# Designing a minibinder against the thioesterase YigI

The target is the medium/long-chain acyl-CoA thioesterase YigI from an unclassified Planctomycetota bacterium.

Target sequence: MSPDPAPLSSFNQHLGFEVEDREDGTSLVRLPEGHNLRNELGVVHGGVAMALLDSAMGRTAVRSLEPGARAATVQFSVQFLAPAEGRLTASARVARAGRSIAFMEGECIRDDGVVVARAHGTWAVRRPESA

Starting binder: SYFDDEDMELMEEFLRERAEAELRDLARQGGASADEEVDEEEVERLAAFLQREQRRVLGQVSEEQLDNYFGAADRRRR

Backbone model:
């Protein structure tokens, strides 16, 4: 057996995101040290944390489903709690899941443990036909 | 809409829990102990607001939009 891990989108590759797929079915998405896309205040742009969170929640949502199932982001809200600096890691979990919907929660943290952003949101789920 | 009544009930349950969790976090920032009850009327008002907004968003998601989105992905795989 040699299932290929799903590749990162061209968007995530362009941003330099790295993915760690964990055995518990969740995925971590990281911005490596030195990938400084900064806002005018000199800190990592808030949009980067949003992209990390979207990627972690979406990948975790898909991995929580049966093979062949798919998920698309509908909406999520982000709370920005602290300045982002250095390497960032986004993680996610399934809060609730139904037949056609998944609710995800995520957080983005610095290496020193500070939570820089939290998110929760909704994914549309398409399950394989024929059961 | 793409989502059925069971999906919408799940959304309502999730957002009520989110509302309660947010109000507990706010109370803790104000010095309340973890054992103190949150005001149920405030939970219901916040939940109702969140649920109304999410219902509007989910109601805009059509089966056709998702069919087109996922159909485009299938074509790229070949």
């Amino acid at each position: 057996m040699s299932p290929d891990p799903a590749p990162l989108s061209s968007f995530n590759q362009h941003l330099g995101f790295e993915v760690e797929d964990r055995e518990d079915g969740t995925s971590l998405v990281r911005l490596p040290e030195g990938h400084n896309l900064r806002n005018e205040l000199g800190v990592v742009h808030g949009g980067v944390a949003m992209a990390l969170l979207d990627s972690a929640m979406g990948r975790t949502a898909v991995r929580s489903l049966e093979p062949g199932a798919r998920a698309a982001t509908v909406q999520f809200s982000v709370q920005f709690l602290a300045p982002a600096e250095g390497r960032l890691t986004a993680s996610a979990r399934v809060a609730r899941a139904g037949r056609s919907i998944a609710f995800m929660e995520g957080e983005c943290i610095r290496d020193d443990g500070v939570v820089v952003a939290r998110a929760h949101g909704t994914w549309a789920v398409r399950r394989p036909e024929s059961a | 809409s793409y989502f059925d009544d069971e999906d919408m009930e799940l959304m309502e349950e999730f957002l009520r829990e989110r509302a309660e969790a947010e109000l507990r976090d706010l109370a803790r920032q104000g010095g309340a102990s973890a054992d103190e009850e949150v005001d149920e009327e405030e939970v219901e008002r916040l939940a109702a607001f969140l649920q109304r907004e999410q219902r509007r968003v989910l109601g805009q998601v059509s089966e056709e939009q998702l069919d087109n989105y996922f159909g485009a992905a299938d074509r790229r795989r070949r």

All structures and binding effects here are computed rather than measured, so they may be mistaken.

## Mutant 1: Arg18→Gln

Binder Arg18, in helix 1, forms a salt bridge with target Glu105. Replacing it is predicted to strengthen binding, and this becomes the working design.

Gln18 only grazes Glu105. Binder Leu58 picks up target Ile101, while binder Phe14 loses target Glu105 and His120. These changes don't clearly explain the gain, but the salt bridge appears dispensable.

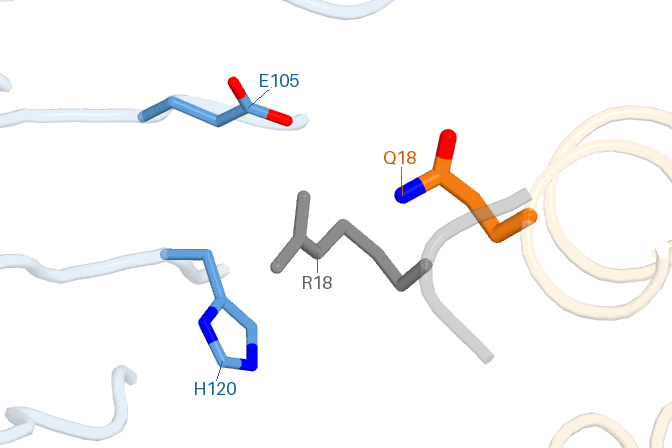
Arg18→Gln near target Glu105 and His120, with the old side chain gray, the new one orange and target residues blue. These views use one predicted model apiece and draw its polar contacts as dashes; a bond that most other predictions lack is treated as absent in the text.

## Mutant 2: Phe3→Trp/Leu58→Phe/Arg77→Tyr

Phe3, in the binder's N-terminal loop, rests against target Ser100, Ile101 and Ala124. Leu58 in helix 2 also touches Ile101, and Arg77 has no lasting partner. Predicted affinity is much lower, so the working design stays.

No reliable binding mode emerges. Enlarging both side chains that meet Ile101 may overcrowd that patch.

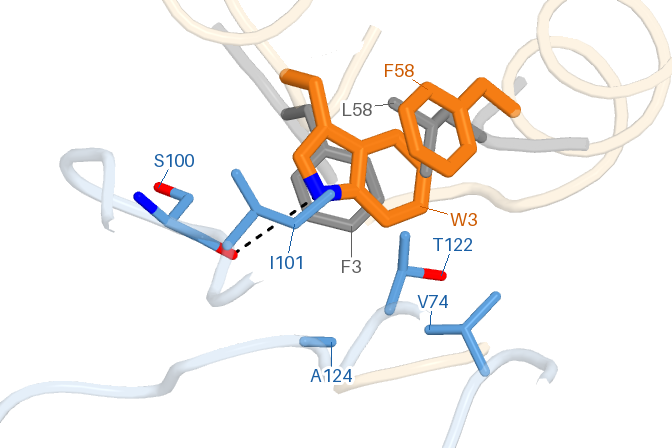
Phe3→Trp and Leu58→Phe with target Ser100, Ile101, Thr122 and Ala124.

## Mutant 3: Gln18→Ala/Leu66→Tyr/Asp67→Leu/Asp74→Asn

Gln18 brushes target Glu105, and Leu66 in helix 3 sits against target Ala124. Asp67 and Asp74 pair with target Arg126 and Arg70, respectively. The result is a large predicted loss.

Tyr66 keeps Ala124, reaches target Ala72 and hydrogen-bonds to the backbone of target Thr73, but the other new residues make no stable contact. Removing the acids that face the target's arginines probably costs more than the tyrosine could repay.

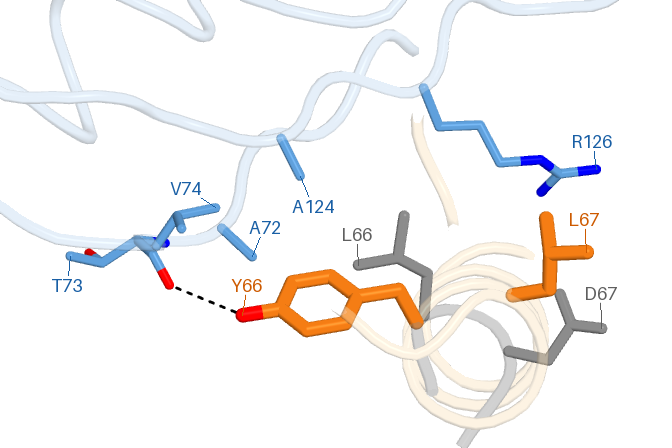
Leu66→Tyr and Asp67→Leu with target Ala72, Thr73, Ala124 and Arg126.

## Mutant 4: Tyr2→Leu/Phe3→Met/Phe14→Tyr

Tyr2 lies against target Ser100 and Ala124 and hydrogen-bonds to the Val125 backbone. Phe3 covers target Ser100, Ile101 and Ala124, and Phe14 contacts target Ala95, Arg96 and Phe103. This set is expected to hurt binding and is dropped.

Leu2 and Met3 touch only Ile101. Tyr14 keeps the old contacts and adds a hydrogen bond to target Glu105, so the loss of the N-terminal rings is the likelier cause.

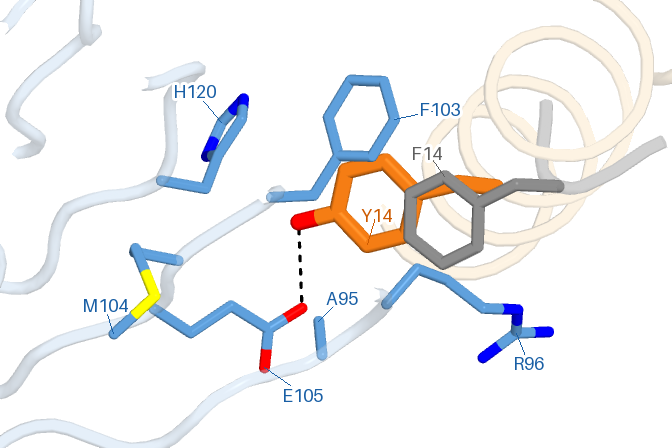
Phe14→Tyr among target Ala95, Arg96, Phe103 and Glu105.

## Mutant 5: Leu26→Arg/Arg28→Val/Gln54→Thr/Ala72→Asp

Gln54 in helix 2 hydrogen-bonds to target Gln75 and Thr122. The binder's Leu26, Arg28 and Ala72 have no regular contact with the target. The modelled interaction gets stronger, and all four substitutions are carried forward.

Asp72, in helix 4, forms salt bridges with target Arg70 and Arg126, while binder Asp74 lets go of Arg70. Thr54 only skims Gln75, and positions 26 and 28 remain out of contact. An acid that reaches both arginines is a plausible source of the gain, though it is not tested alone.

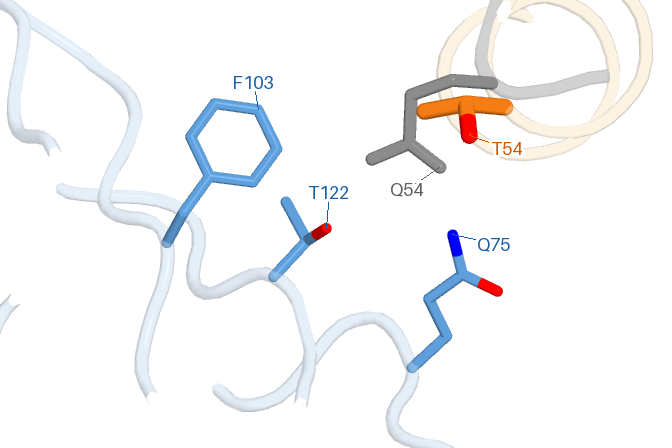
Gln54→Thr with target Gln75, Phe103 and Thr122.

## Mutant 6: Tyr2→Arg/Met11→Leu/Glu17→Arg

Tyr2 lies along target Ser100, Ala124 and Val125, Met11 touches target Phe103, and Glu17 pairs with target Arg96. Predicted affinity is lower than the working design's.

Leu11 still touches Phe103. Arg2 retains the hydrogen bond to the Val125 backbone but loses the ring's packing and sits near target Arg126, and Arg17 faces Arg96. Repulsion between positive charges likely contributes.

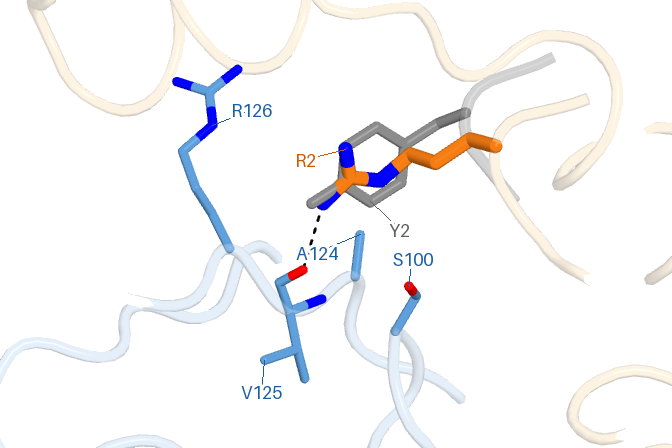
Tyr2→Arg beside target Ser100, Ala124, Val125 and Arg126.

## Mutant 7: Leu58→Asn/Leu66→Glu/Phe70→Asp

Leu58 contacts target Ile101 and Leu66 target Ala124. Phe70, in helix 3, spreads over target Arg70, Ala71, Ala72 and Arg126. Together the substitutions are predicted to weaken binding severely.

The binder has no dependable placement. Even with arginines nearby, polar and acidic groups seem poor replacements for side chains that cover nonpolar surface.

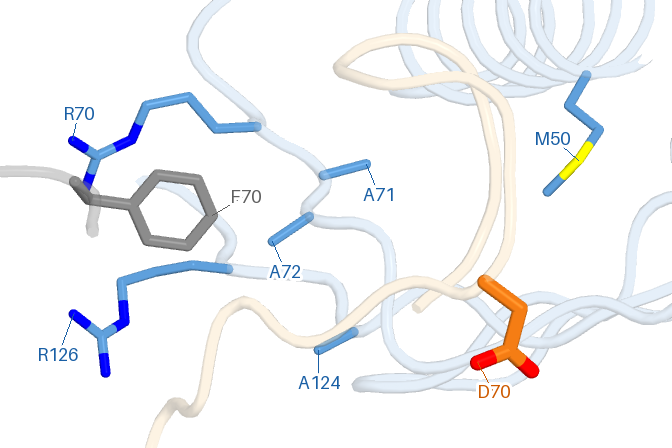
Phe70→Asp, overlaid on the working design's pose, with target Arg70, Ala71, Ala72 and Arg126.

## Mutant 8: Gln29→Leu

Gln29, in helix 1, has no consistent target contact in the working design. Leucine here gives a predicted loss, so glutamine stays.

Leu29 makes only glancing contact with target Phe80 and Leu81. Further away, binder Tyr2 loses target Ala124 and binder Asp7 loses target Ser100, while other contacts form along helix 1. No clear cause stands out.

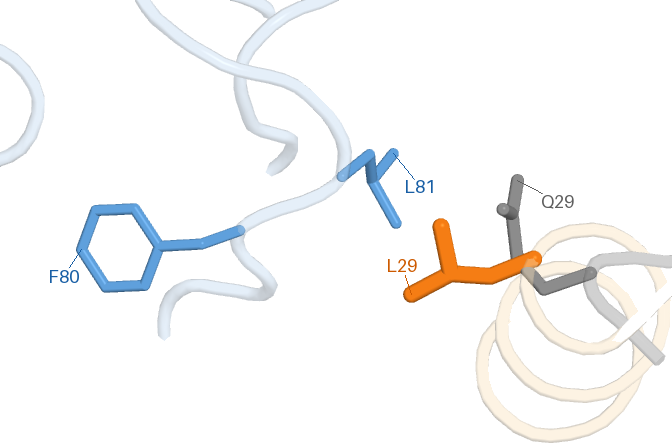
Gln29→Leu near target Phe80 and Leu81, with the old binder overlaid on the new pose.

## Mutant 9: Glu17→Ala/Ala21→Glu/Val61→Ile/Asp72→Gly

Glu17 pairs with target Arg96, and Asp72 with target Arg70 and Arg126. Val61, in a loop, touches target Val74, while Ala21 has no partner. The modelled interaction gets much weaker.

Ile61 keeps Val74, but Ala17 and Gly72 give up the salt bridges, and Glu21 lands near the similarly charged target Glu105. Poorer charge matching is the likely explanation.

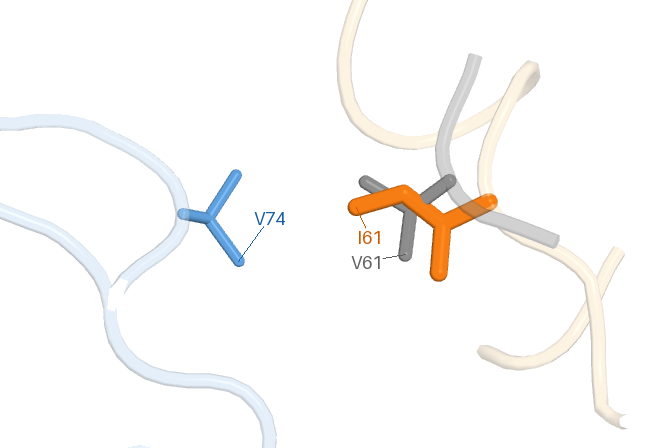
Val61→Ile next to target Val74.

## Mutant 10: Leu66→Met/Phe70→Arg/Asp72→Arg

Leu66 meets target Ala124, Phe70 covers target Arg70 through Ala72 plus Arg126, and Asp72 pairs with both of those arginines. These substitutions are expected to hurt badly.

The binder shifts. Met66 holds Ala124, but the binder's new Arg70 finds no partner, and its Arg72 touches target Gly58 and makes a backbone hydrogen bond with target Ala71. Trading a ring and an acid for positive charges probably suits this basic patch poorly.

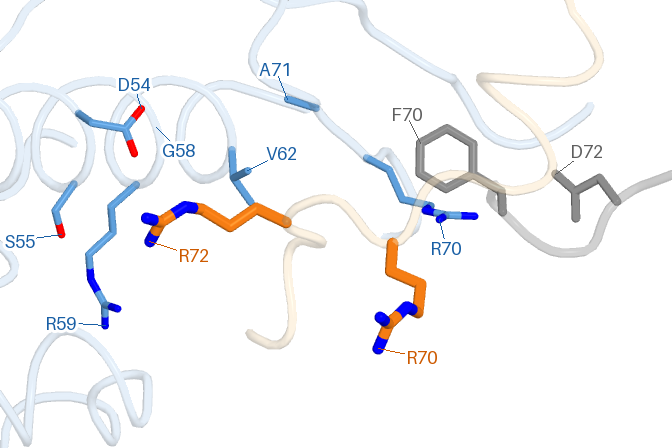
Phe70→Arg and Asp72→Arg with target Gly58, Arg70 and Ala71, the old binder overlaid on the new pose.

## Mutant 11: Leu66→Asp

Only Leu66, which rests on target Ala124, changes here. Predicted affinity falls sharply.

Asp66 has no stable contact and the binder moves, with its Tyr2 losing Ala124 and its Phe3 losing target Ile101. New hydrogen bonds to target Ser77 don't appear to compensate. This single substitution suggests that the leucine helps seat the whole binder, a job a short, charged side chain cannot do.

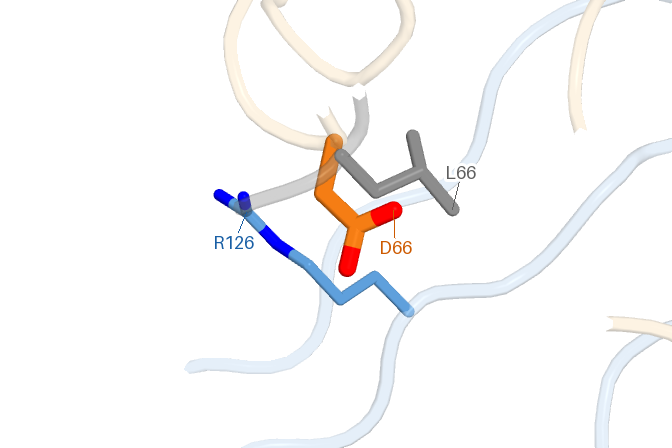
Leu66→Asp near target Arg126, with the old binder overlaid on the new pose.

## Mutant 12: Phe3→Met/Leu66→Ala/Phe70→His

Phe3 and Leu66 both contact target Ala124, with Phe3 also on target Ser100 and Ile101. Phe70 lies over target Arg70, Ala71, Ala72 and Arg126. A steep predicted loss follows.

The complex has no well-defined arrangement. No strong charge is added, so reduced hydrophobic packing may be enough to unseat the binder.

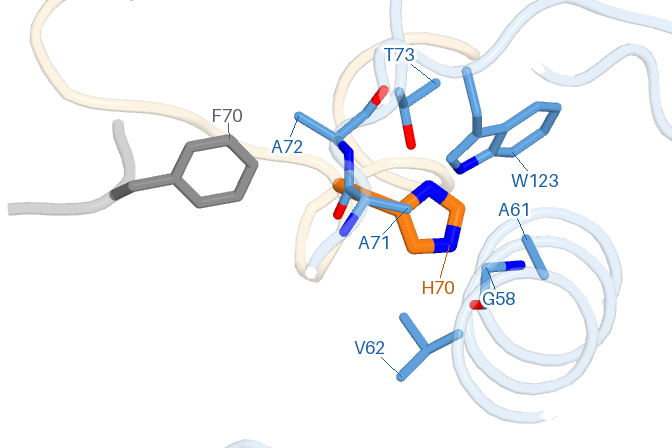
Phe70→His, overlaid on the working design's pose, with target Ala71, Ala72, Thr73 and Trp123.

## Mutant 13: Phe3→Arg/Glu17→His/Glu63→Phe/Leu66→Met

Phe3 and Leu66 share the surface around target Ala124. Glu17 and Glu63 form salt bridges with target Arg96 and Arg126, respectively. This mutant is predicted to bind far more weakly.

It adopts a different pose. Phe63 covers target residues 70–72 and 124–126, His17 hydrogen-bonds to target Glu105, Met66 grazes target Thr73, and Arg3 has no partner. The new aromatic contact apparently cannot replace the original anchors.

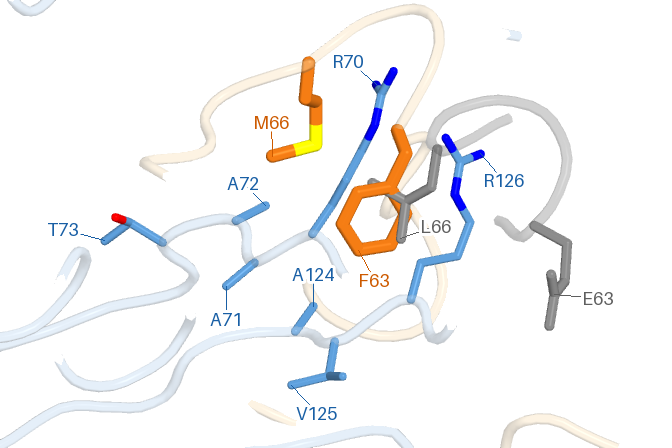
Glu63→Phe and Leu66→Met with target Arg70, Thr73, Ala124 and Arg126, the old binder overlaid on the new pose.

## Mutant 14: Leu10→Phe/Met11→Val/Glu17→Gln/Tyr69→Leu

Leu10 touches target Arg96, which also pairs with Glu17. Met11 contacts target Phe103, and Tyr69 target Ala72. The modelled interaction weakens greatly.

Phe10 spreads over target Arg96, Ala97, Gly98 and Phe103, and Val11 keeps Phe103. Gln17 and Leu69, however, only brush their former partners. The missing salt bridge and tyrosine packing may outweigh Phe10's wider reach.

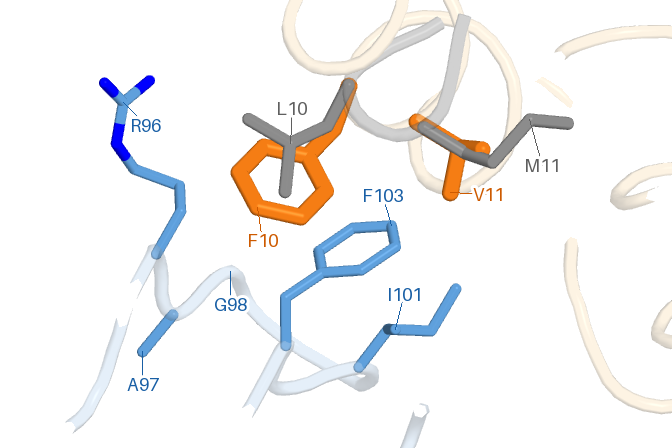
Leu10→Phe and Met11→Val with target Arg96, Ala97, Gly98 and Phe103.

## Mutant 15: Ala21→Ile/Phe49→Arg/Thr54→Asn

Ala21 in helix 1 and Phe49 in helix 2 have no lasting target contact, and Thr54 just reaches target Gln75. The combination is expected to help, and it becomes the working design.

Asn54 restores a hydrogen bond to Gln75, Ile21 lightly touches target Glu105 and Arg118, and Arg49 stays out of contact. Binder Glu13 also pairs with target Arg96, and binder Gln18 hydrogen-bonds to Glu105. Better polar pairing may contribute, but no substitution can be singled out.

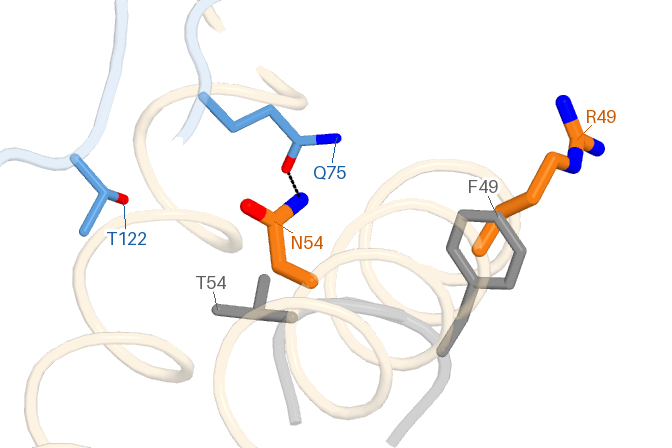
Thr54→Asn and Phe49→Arg, shown with target Gln75 and Thr122.

## Mutant 16: Asp4→Trp/Glu22→Tyr/Leu66→Asp

Asp4 has no regular partner. Glu22 lies against target Gln79 and hydrogen-bonds to target His120, and Leu66 contacts target Ala124. Predicted affinity is far lower.

Trp4 gains target Arg99 and Ser100, but Tyr22 keeps only Gln79, Asp66 touches nothing steadily, and binder Phe70 loses target Arg70. Leu66→Asp alone gives a large predicted loss in mutant 11, so it could account for this one.

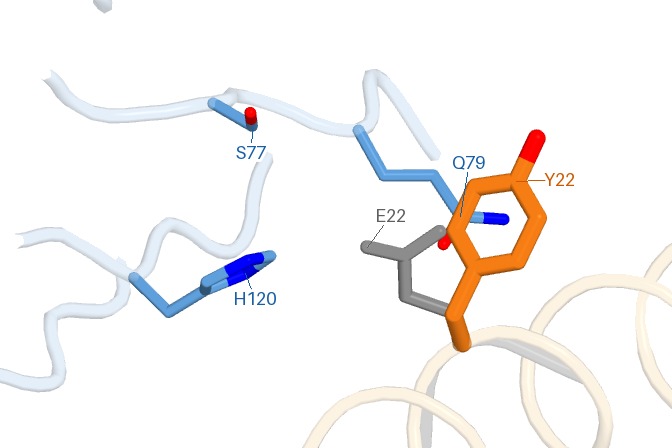
Glu22→Tyr with target Ser77, Gln79 and His120.

## Mutant 17: Phe14→Trp/Leu66→His/Phe70→Leu

Phe14 sits among target Ala95, Phe103 and His120. Leu66 meets target Ala124, and Phe70 covers target Arg70 through Ala72 and Arg126. The substitutions are predicted to weaken binding considerably.

Trp14 leaves Ala95, reaches target Gly121 and Thr122, and hydrogen-bonds to target Glu105. His66 keeps Ala124, but Leu70 barely reaches the target, and binder Asp72 loses its salt bridge to Arg70. Leucine may lack the broad, flat face that position 70 needs, although the other changes could share the blame.

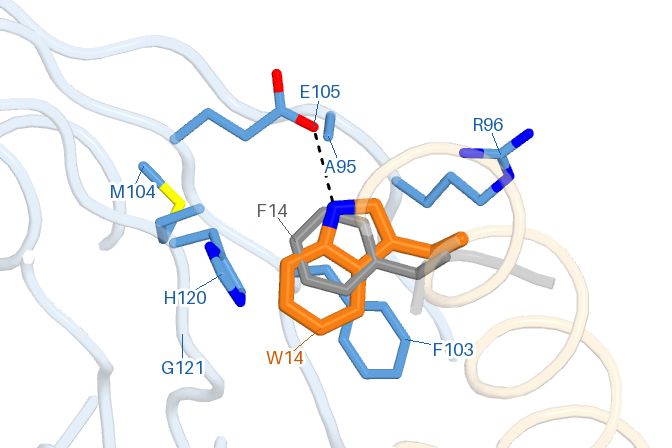
Phe14→Trp among target Ala95, Phe103, Glu105 and His120.

## Mutant 18: Glu37→Ala

Glu37 sits in a binder loop with no stable target contact. Predicted affinity is essentially unchanged, and the working design is kept.

Ala37 makes no contact either, as expected for a position away from the interface.

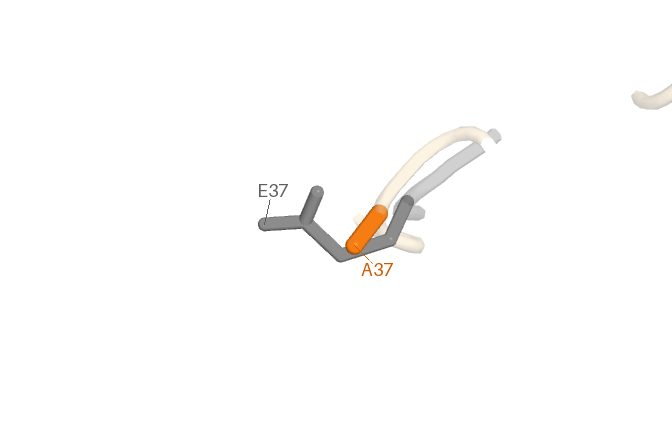
Glu37→Ala, with no target residue close enough to draw.

## What this target wants from a binder

The best design is mutant 15, with a confidently modelled interface and much higher predicted affinity than the start. It carries Arg18→Gln/Ala21→Ile/Leu26→Arg/Arg28→Val/Phe49→Arg/Gln54→Asn/Ala72→Asp.

Final binder: SYFDDEDMELMEEFLREQAEIELRDRAVQGGASADEEVDEEEVERLAARLQRENRRVLGQVSEEQLDNYFGDADRRRR

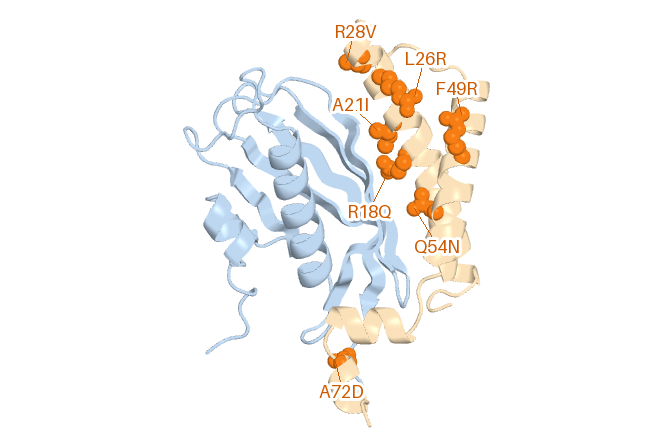
The final complex, with the target pale blue, the binder pale orange and side chains that differ from the start as orange spheres.

The predictions favor hydrophobic side chains over the target's strands. The clearest case is binder Leu66 on target Ala124. The binder also uses Tyr2 and Phe3 around target Ser100, Ile101 and Ala124, Met11 and Phe14 on target Phe103, Leu58 on target Thr122, and Tyr69 and Phe70 on target Ala72. These others change only in combinations, so their individual importance is less certain.

Around that core, the models favor acids facing the target's arginines: Glu13 and Glu17 for Arg96, Asp25 for Arg118, Glu63 and Asp67 for Arg126, and Asp72 for both Arg70 and Arg126. Neutral amides suit the polar sites, with Gln18 at target Glu105, Asn54 at target Gln75, and Gln29, which in the final model hydrogen-bonds to the backbone of target Phe80 and Leu81.

The predictions argue against making the hydrophobic anchors polar or charged, removing the acids, or placing like charges together. Bulkier rings often add contacts, but no mutant that introduces one gives a predicted gain.